The target was the dinitrogenase iron-molybdenum cofactor biosynthesis protein from Bacillota, or possibly one domain of it.

Target sequence: MRIAVAVDGEIIAAHFGRCEKYLIYDIECSNIISKKVIPNPGHTPGFLPQFLHDMGVNCLIAGGMGIRAQELFSRRGIDVVLGANGPADRAVDNFIKGKLKPGVYENTCSRGEDHDCSHHPGEKKK

Starting binder sequence: SEEEEEAEEEFYSDEDFDRLIAFLELMFEEFPEFFKDPRELARIKAKYKRRLERLKRRRAARRAAQ

Every structure and every effect on binding described here was predicted by computation, and none was measured.

The first mutant combined E4Q, L20V and L26A. In the starting binder, Glu4 formed a salt bridge with target Arg68, while Leu20 and Leu26, on helix 2, lay against target Phe47 and Pro39. Applied together, these mutations yielded a looser predicted binder. No reliable bound structure emerged, so lost charge could not be distinguished from lost hydrophobic bulk as the cause. The starting design remained the parent sequence.

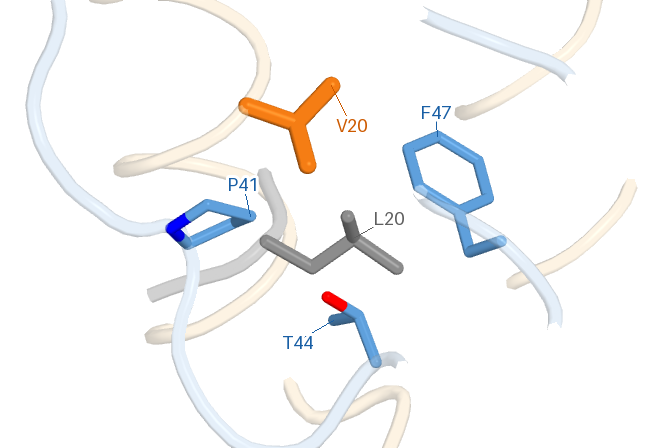
L20V is shown near target Pro41, Thr44 and Phe47, with the old side chain gray, the new one orange and target residues blue. The close-ups each come from a single predicted structure, whose polar contacts are dashed; the text goes by what most predictions agree on, which may be fewer bonds.

The next mutant carried E40R alone, on helix 3, where the glutamate had made no lasting contact with the target. Predicted binding improved greatly. Arg40 hydrogen-bonded to the backbone of target His53 and Asp54 and rested against Asp54, while binder Phe23 and Phe35 picked up target Phe47 and Asp54, respectively. A long, positive side chain probably suited the backbone carbonyls and nearby acid better than a negative one. This mutant became the parent sequence.

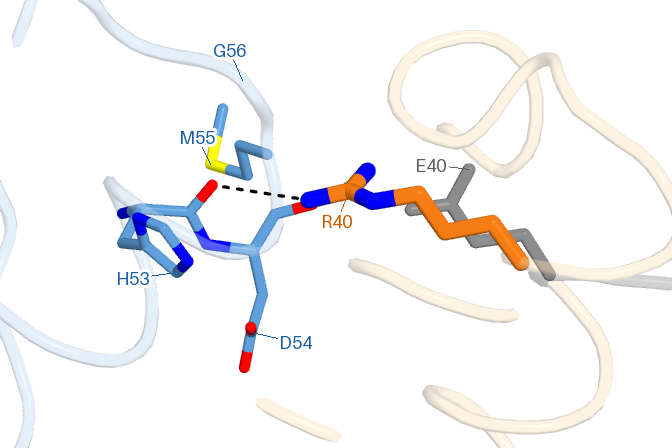
E40R is shown with target His53, Asp54, Met55 and Gly56.

F23Y added a hydroxyl to a helix 2 ring that touched target Ile38, Pro39, Pro41, Phe47 and Phe51. When the binder took it on, its modelled engagement was impaired. Tyr23 hydrogen-bonded to the backbone of target Pro39 but left Ile38, and neighboring binder residues lost contacts with target Phe51 and Met55. The new bond apparently did not repay the disturbed packing, and the mutation was dropped.

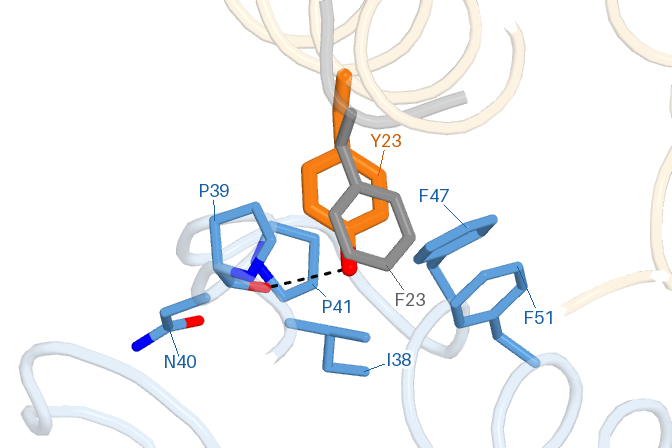
F23Y is shown among target Ile38, Pro39, Asn40, Pro41, Phe47 and Phe51.

F34A and F35N removed two adjacent rings. Binder Phe34 had touched target Arg2, Ile24, Lys36, Ile38 and Met55, with a backbone hydrogen bond to Arg2, and Phe35 had touched target Phe51, Asp54 and Met55. This mutant was predicted to bind about as well as the parent sequence, which was retained. Neither replacement kept a steady contact, so the contacts did not explain the tolerance. A residue with many partners was evidently not always essential.

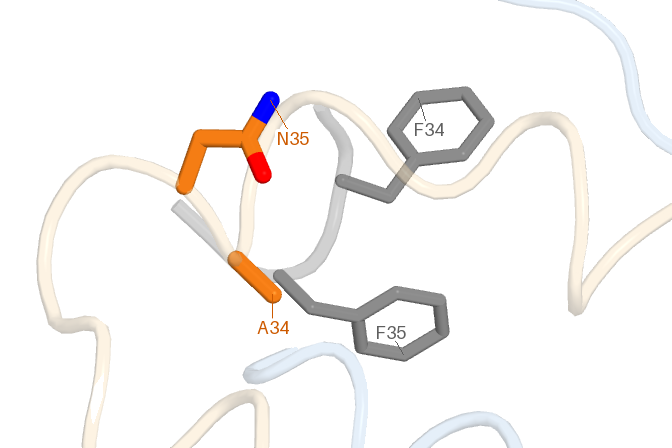
F34A and F35N are shown, with no target residue close enough to be drawn.

L24T, M27F and I44L came next. Binder Leu24 had lain against target Phe47 and Phe51, Met27 against Ile38, Phe51 and Met55, and Ile44 against Asp54. The computed interaction was essentially undisturbed. Thr24 only grazed Phe47, but Phe27 held Phe51 and Leu44 held Asp54. Binder Phe31 also reached target Phe51, perhaps offsetting losses elsewhere. The parent sequence stayed.

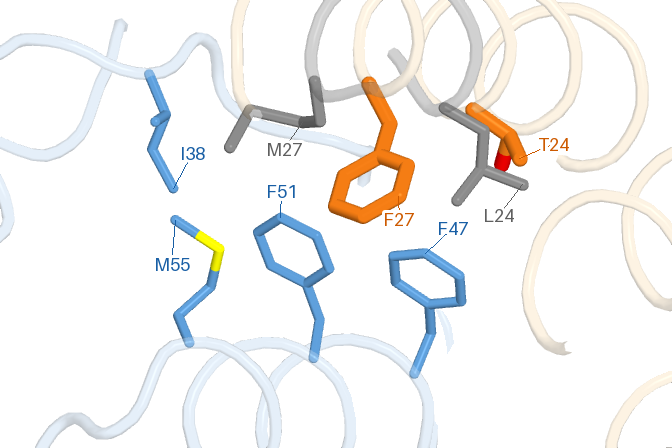
M27F and L24T are shown with target Ile38, Phe47, Phe51 and Met55.

F28E, F34Y and F35R altered three binder phenylalanines: Phe28, which touched target Phe51, and the pair that covered target Met55 and its surroundings. The substitutions sharply reduced predicted affinity and were discarded. No dependable bound arrangement was found. Since losing the rings at 34 and 35 had been tolerated, placing charges beside a hydrophobic patch was a plausible cause, although no mutation was isolated.

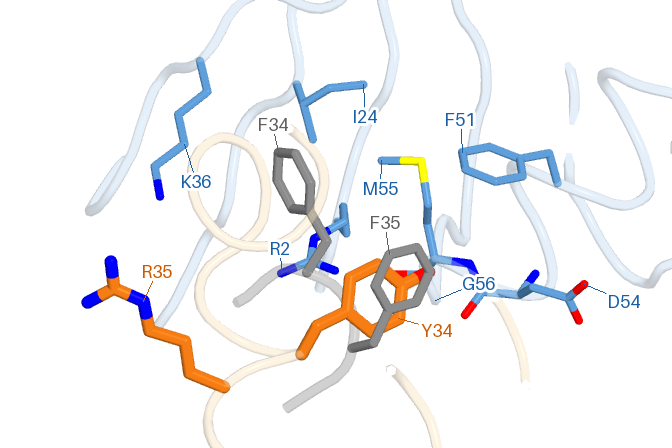
F34Y and F35R are shown near target Arg2, Ile24, Lys36, Phe51, Asp54, Met55 and Gly56.

Another mutant combined D16E, F35L and Y48L. Binder Asp16 had brushed target His43, and Phe35 had touched Phe51, Asp54 and Met55. Tyr48, on helix 3, had contacted target Phe47, Phe51 and Asp54, hydrogen-bonding to the last. The set yielded a much looser predicted binder and was not kept. The binder shifted, with Glu16 meeting target Thr44, Leu35 just reaching Arg2 and Leu48 retaining only Phe51. Losing tyrosine's combination of ring and hydroxyl may have contributed.

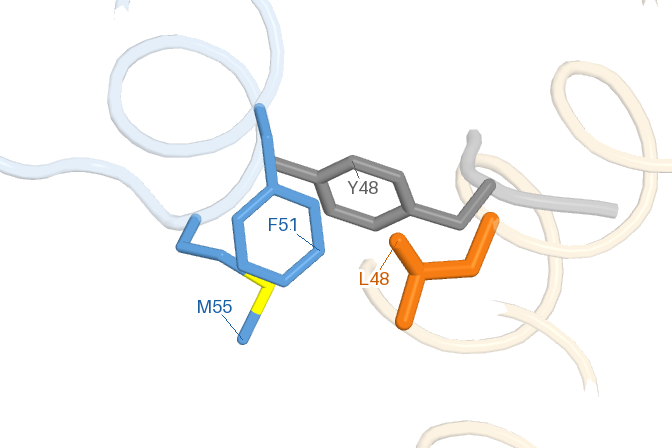
Y48L is shown with target Phe51 and Met55.

E5H, Y12S and K36E changed the periphery. Binder Glu5 had no regular partner, Tyr12 leaned on target Thr44, and binder Lys36 sat near the like charge of target Arg2. Predicted binding was largely unaffected, and the parent sequence stood. None of the new residues made a steady contact, suggesting that these positions contributed little, or that small effects cancelled.

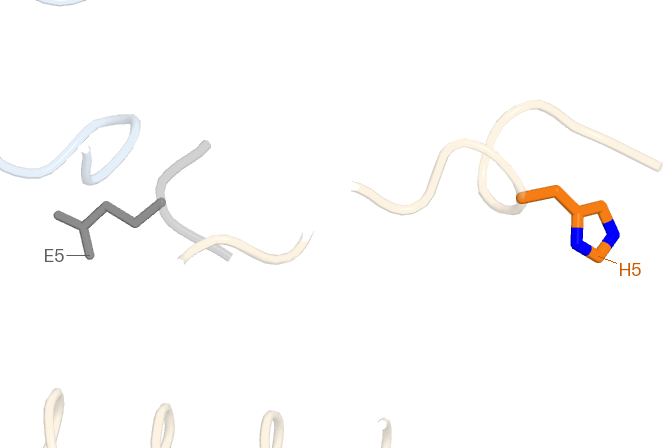
E5H is shown, with no target residue near enough to appear.

R19F replaced a helix 2 arginine that hydrogen-bonded to the backbone of target Asn40 and lay against Pro41. With this mutation, modelled engagement was severely impaired. Phe19 touched target Gly42 instead, the binder moved, and contacts with target Phe51 and Met55 were lost. A phenyl ring cannot donate a hydrogen bond, so an anchor to this target loop had probably gone. Arg19 was kept.

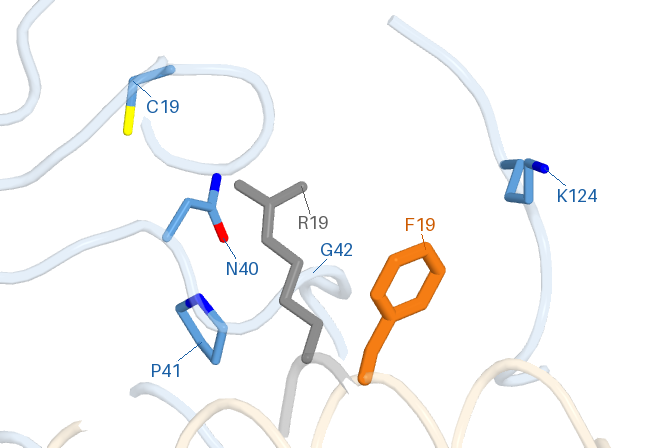
R19F is shown with target Cys19, Asn40, Pro41, Gly42 and Lys124.

E8A shortened a helix 1 residue that only skimmed target Pro45. The mutant was a worse predicted binder than the parent sequence and was set aside. Ala8 made no steady contact, and binder Met27, Phe28 and Phe35 lost their respective contacts with target Met55, Phe51 and Asp54. The slight original contact did not explain these distant effects.

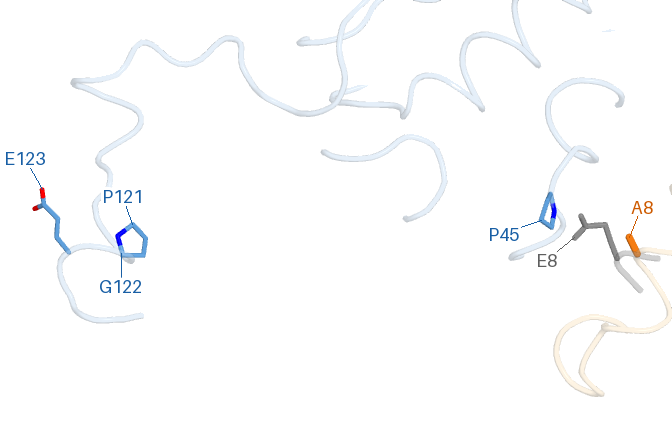
E8A is shown with target Pro45, Pro121, Gly122 and Glu123.

R19F was then paired with R40K, replacing the binder arginines that bonded to the target backbone at Asn40 and at His53 and Asp54. The computed interaction was strongly undermined, leaving the parent sequence in place. Phe19 again touched Gly42, and Lys40 found no stable partner despite its positive charge. Because R19F alone had been very damaging, the lysine's share could not be judged.

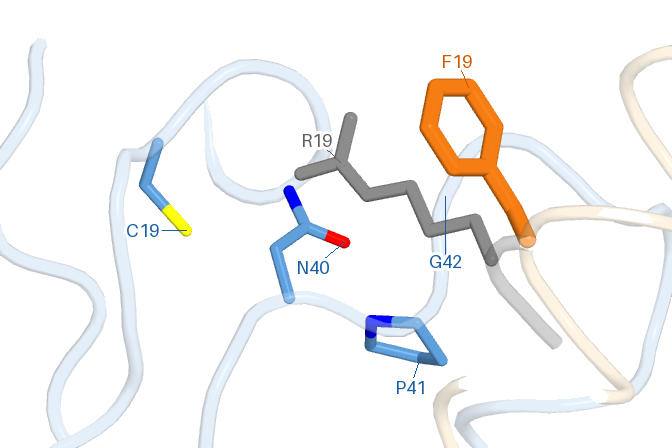
R19F is shown with target Cys19, Asn40, Pro41 and Gly42.

Y12T, F23Y and R40D changed the binder's contacts with target Thr44, the hydrophobic patch around Phe51, and the backbone at His53 and Asp54, respectively. The substitutions greatly reduced predicted affinity and were not adopted. The binder shifted, Thr12 and Asp40 held no partners, and Tyr23 again bonded to target Pro39 while leaving Ile38. The result was consistent with the earlier cost of Tyr23 and with an acid at 40 being unsuited to target Asp54.

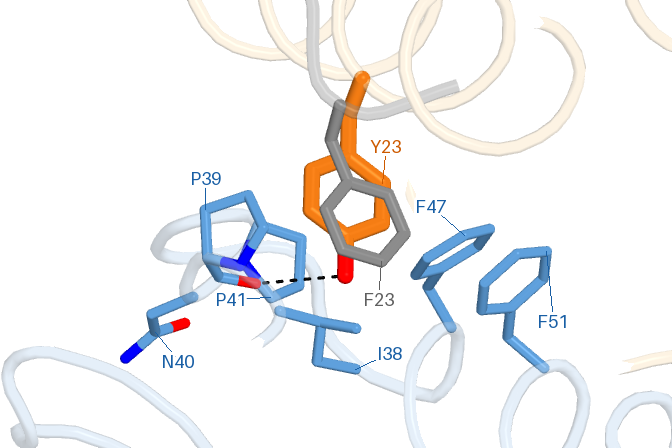
F23Y is shown with target Ile38, Pro39, Asn40, Pro41, Phe47 and Phe51.

D16E and F31Y lay toward opposite ends of helix 2, where Asp16 brushed target His43 and Phe31 rested on target Lys36. Together they yielded a tighter predicted binder, which became the parent sequence. Glu16 still only brushed His43, whereas Tyr31 kept Lys36, added Ile38 and hydrogen-bonded to the backbone of Val37. A hydroxyl meeting the target's strand was the likelier explanation, though it was not tested alone.

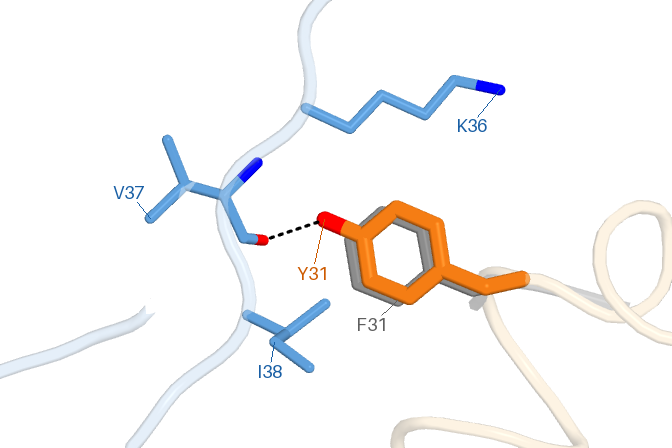
F31Y is shown with target Lys36, Val37 and Ile38.

R19Q, L24M and I44Y followed. Binder Arg19 had bonded to target Asn40 and touched Pro41 and Gly42, Leu24 had touched Phe47 and Phe51, and Ile44 had touched Asp54. Predicted binding suffered badly, and the mutant was dropped. In a shifted complex, Gln19 kept only Gly42, Met24 kept only Phe47, and Tyr44 stayed on Asp54. Glutamine can donate hydrogen bonds but may have been too short to replace arginine.

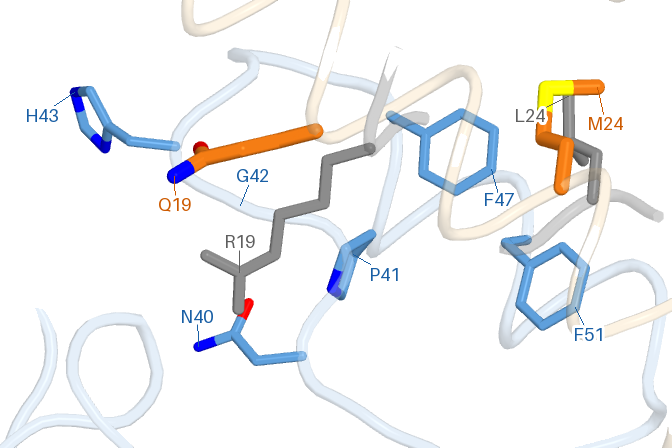
R19Q and L24M are shown with target Asn40, Pro41, Gly42, His43, Phe47 and Phe51.

R19A, on its own, trimmed away the side chain that reached target Asn40, Pro41 and Gly42. Modelled engagement was heavily impaired, so the parent sequence was unchanged. Ala19 scarcely touched Pro41, and the hydrogen bond was gone. Since small and bulky replacements had both fared poorly, the loss of arginine's reach and bonding was a better explanation than crowding.

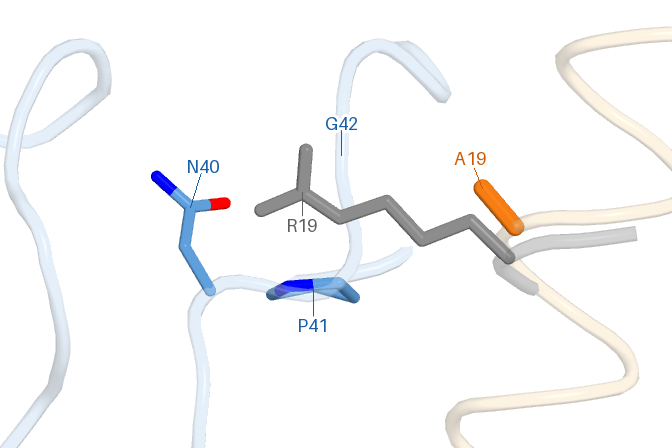
R19A is shown with target Asn40, Pro41 and Gly42.

E16D, F28L and Y31M restored the aspartate near target His43 and replaced two binder rings. Phe28 had touched target Phe51, and Tyr31 had engaged target Lys36, Val37 and Ile38. This mutant was a better predicted binder and became the parent sequence. Asp16 still made only glancing contact and Leu28 had no steady partner, but Met31 settled on target Phe51 and Met55. Binder Lys36 also gained a salt bridge to target Glu28. Flexible methionine may have covered the hydrophobic patch well enough to outweigh the lost hydrogen bond, though the mutations were not separated.

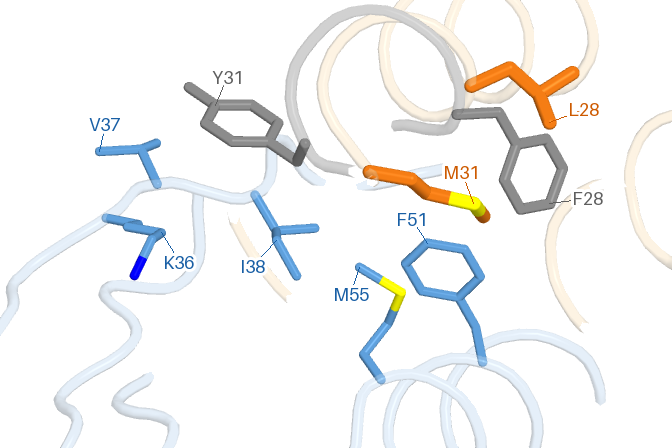
Y31M and F28L are shown with target Lys36, Val37, Ile38, Phe51 and Met55.

F35L changed a binder loop residue that now touched only target Met55. The computed interaction was essentially undisturbed, and the parent sequence was retained. Leu35 kept that contact, although the salt bridge to target Glu28 disappeared. The ring seemed unnecessary here, which also pointed toward Y48L as the likelier liability in the earlier mutant containing both.

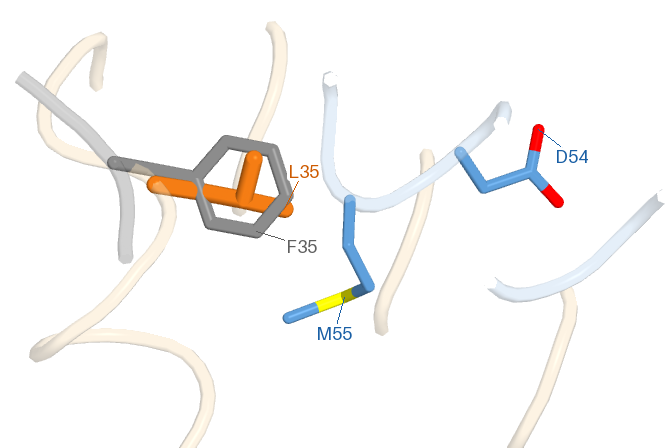
F35L is shown with target Asp54 and Met55.

The best design overall carried F28L, F31M and E40R. It had a confidently modelled interface and was predicted to bind far better than the starting design.

Final binder sequence: SEEEEEAEEEFYSDEDFDRLIAFLELMLEEMPEFFKDPRRLARIKAKYKRRLERLKRRRAARRAAQ

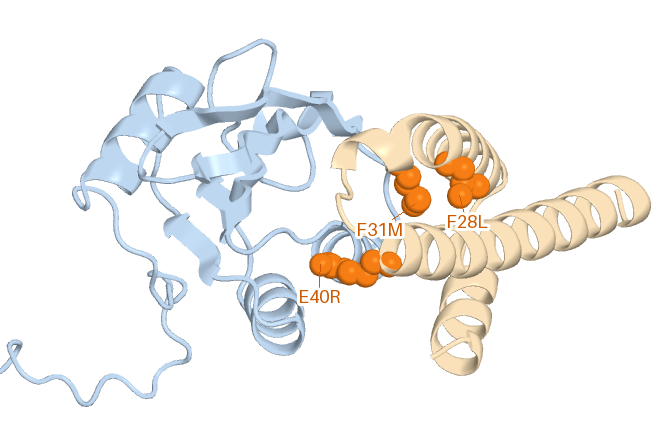
The final complex is shown with the target pale blue, the binder pale orange and side chains differing from the start as orange spheres.

The predictions favored a hydrophobic helix 2 face against target Ile38, Pro39, Pro41, Phe47, Phe51 and Met55. Binder Phe23 was central and did better without a hydroxyl, supported by Leu20, Leu24, Leu26, Met27 and Met31. At the edges, they favored arginine at binder position 19 for the backbone of target Asn40, and arginine over an acid at 40, although Arg40's contacts were not steady in the final model. Binder Tyr48 offered both a ring for the target's phenylalanines and a hydroxyl for Asp54, which also paired with binder Lys47. Binder positions 34 and 35 were more forgiving than their contacts implied. The changes to avoid were replacing Arg19, putting tyrosine at 23 and trimming Glu8, and, on less direct evidence, shrinking Tyr48 or placing charges at 28 and 35 beside the hydrophobic patch.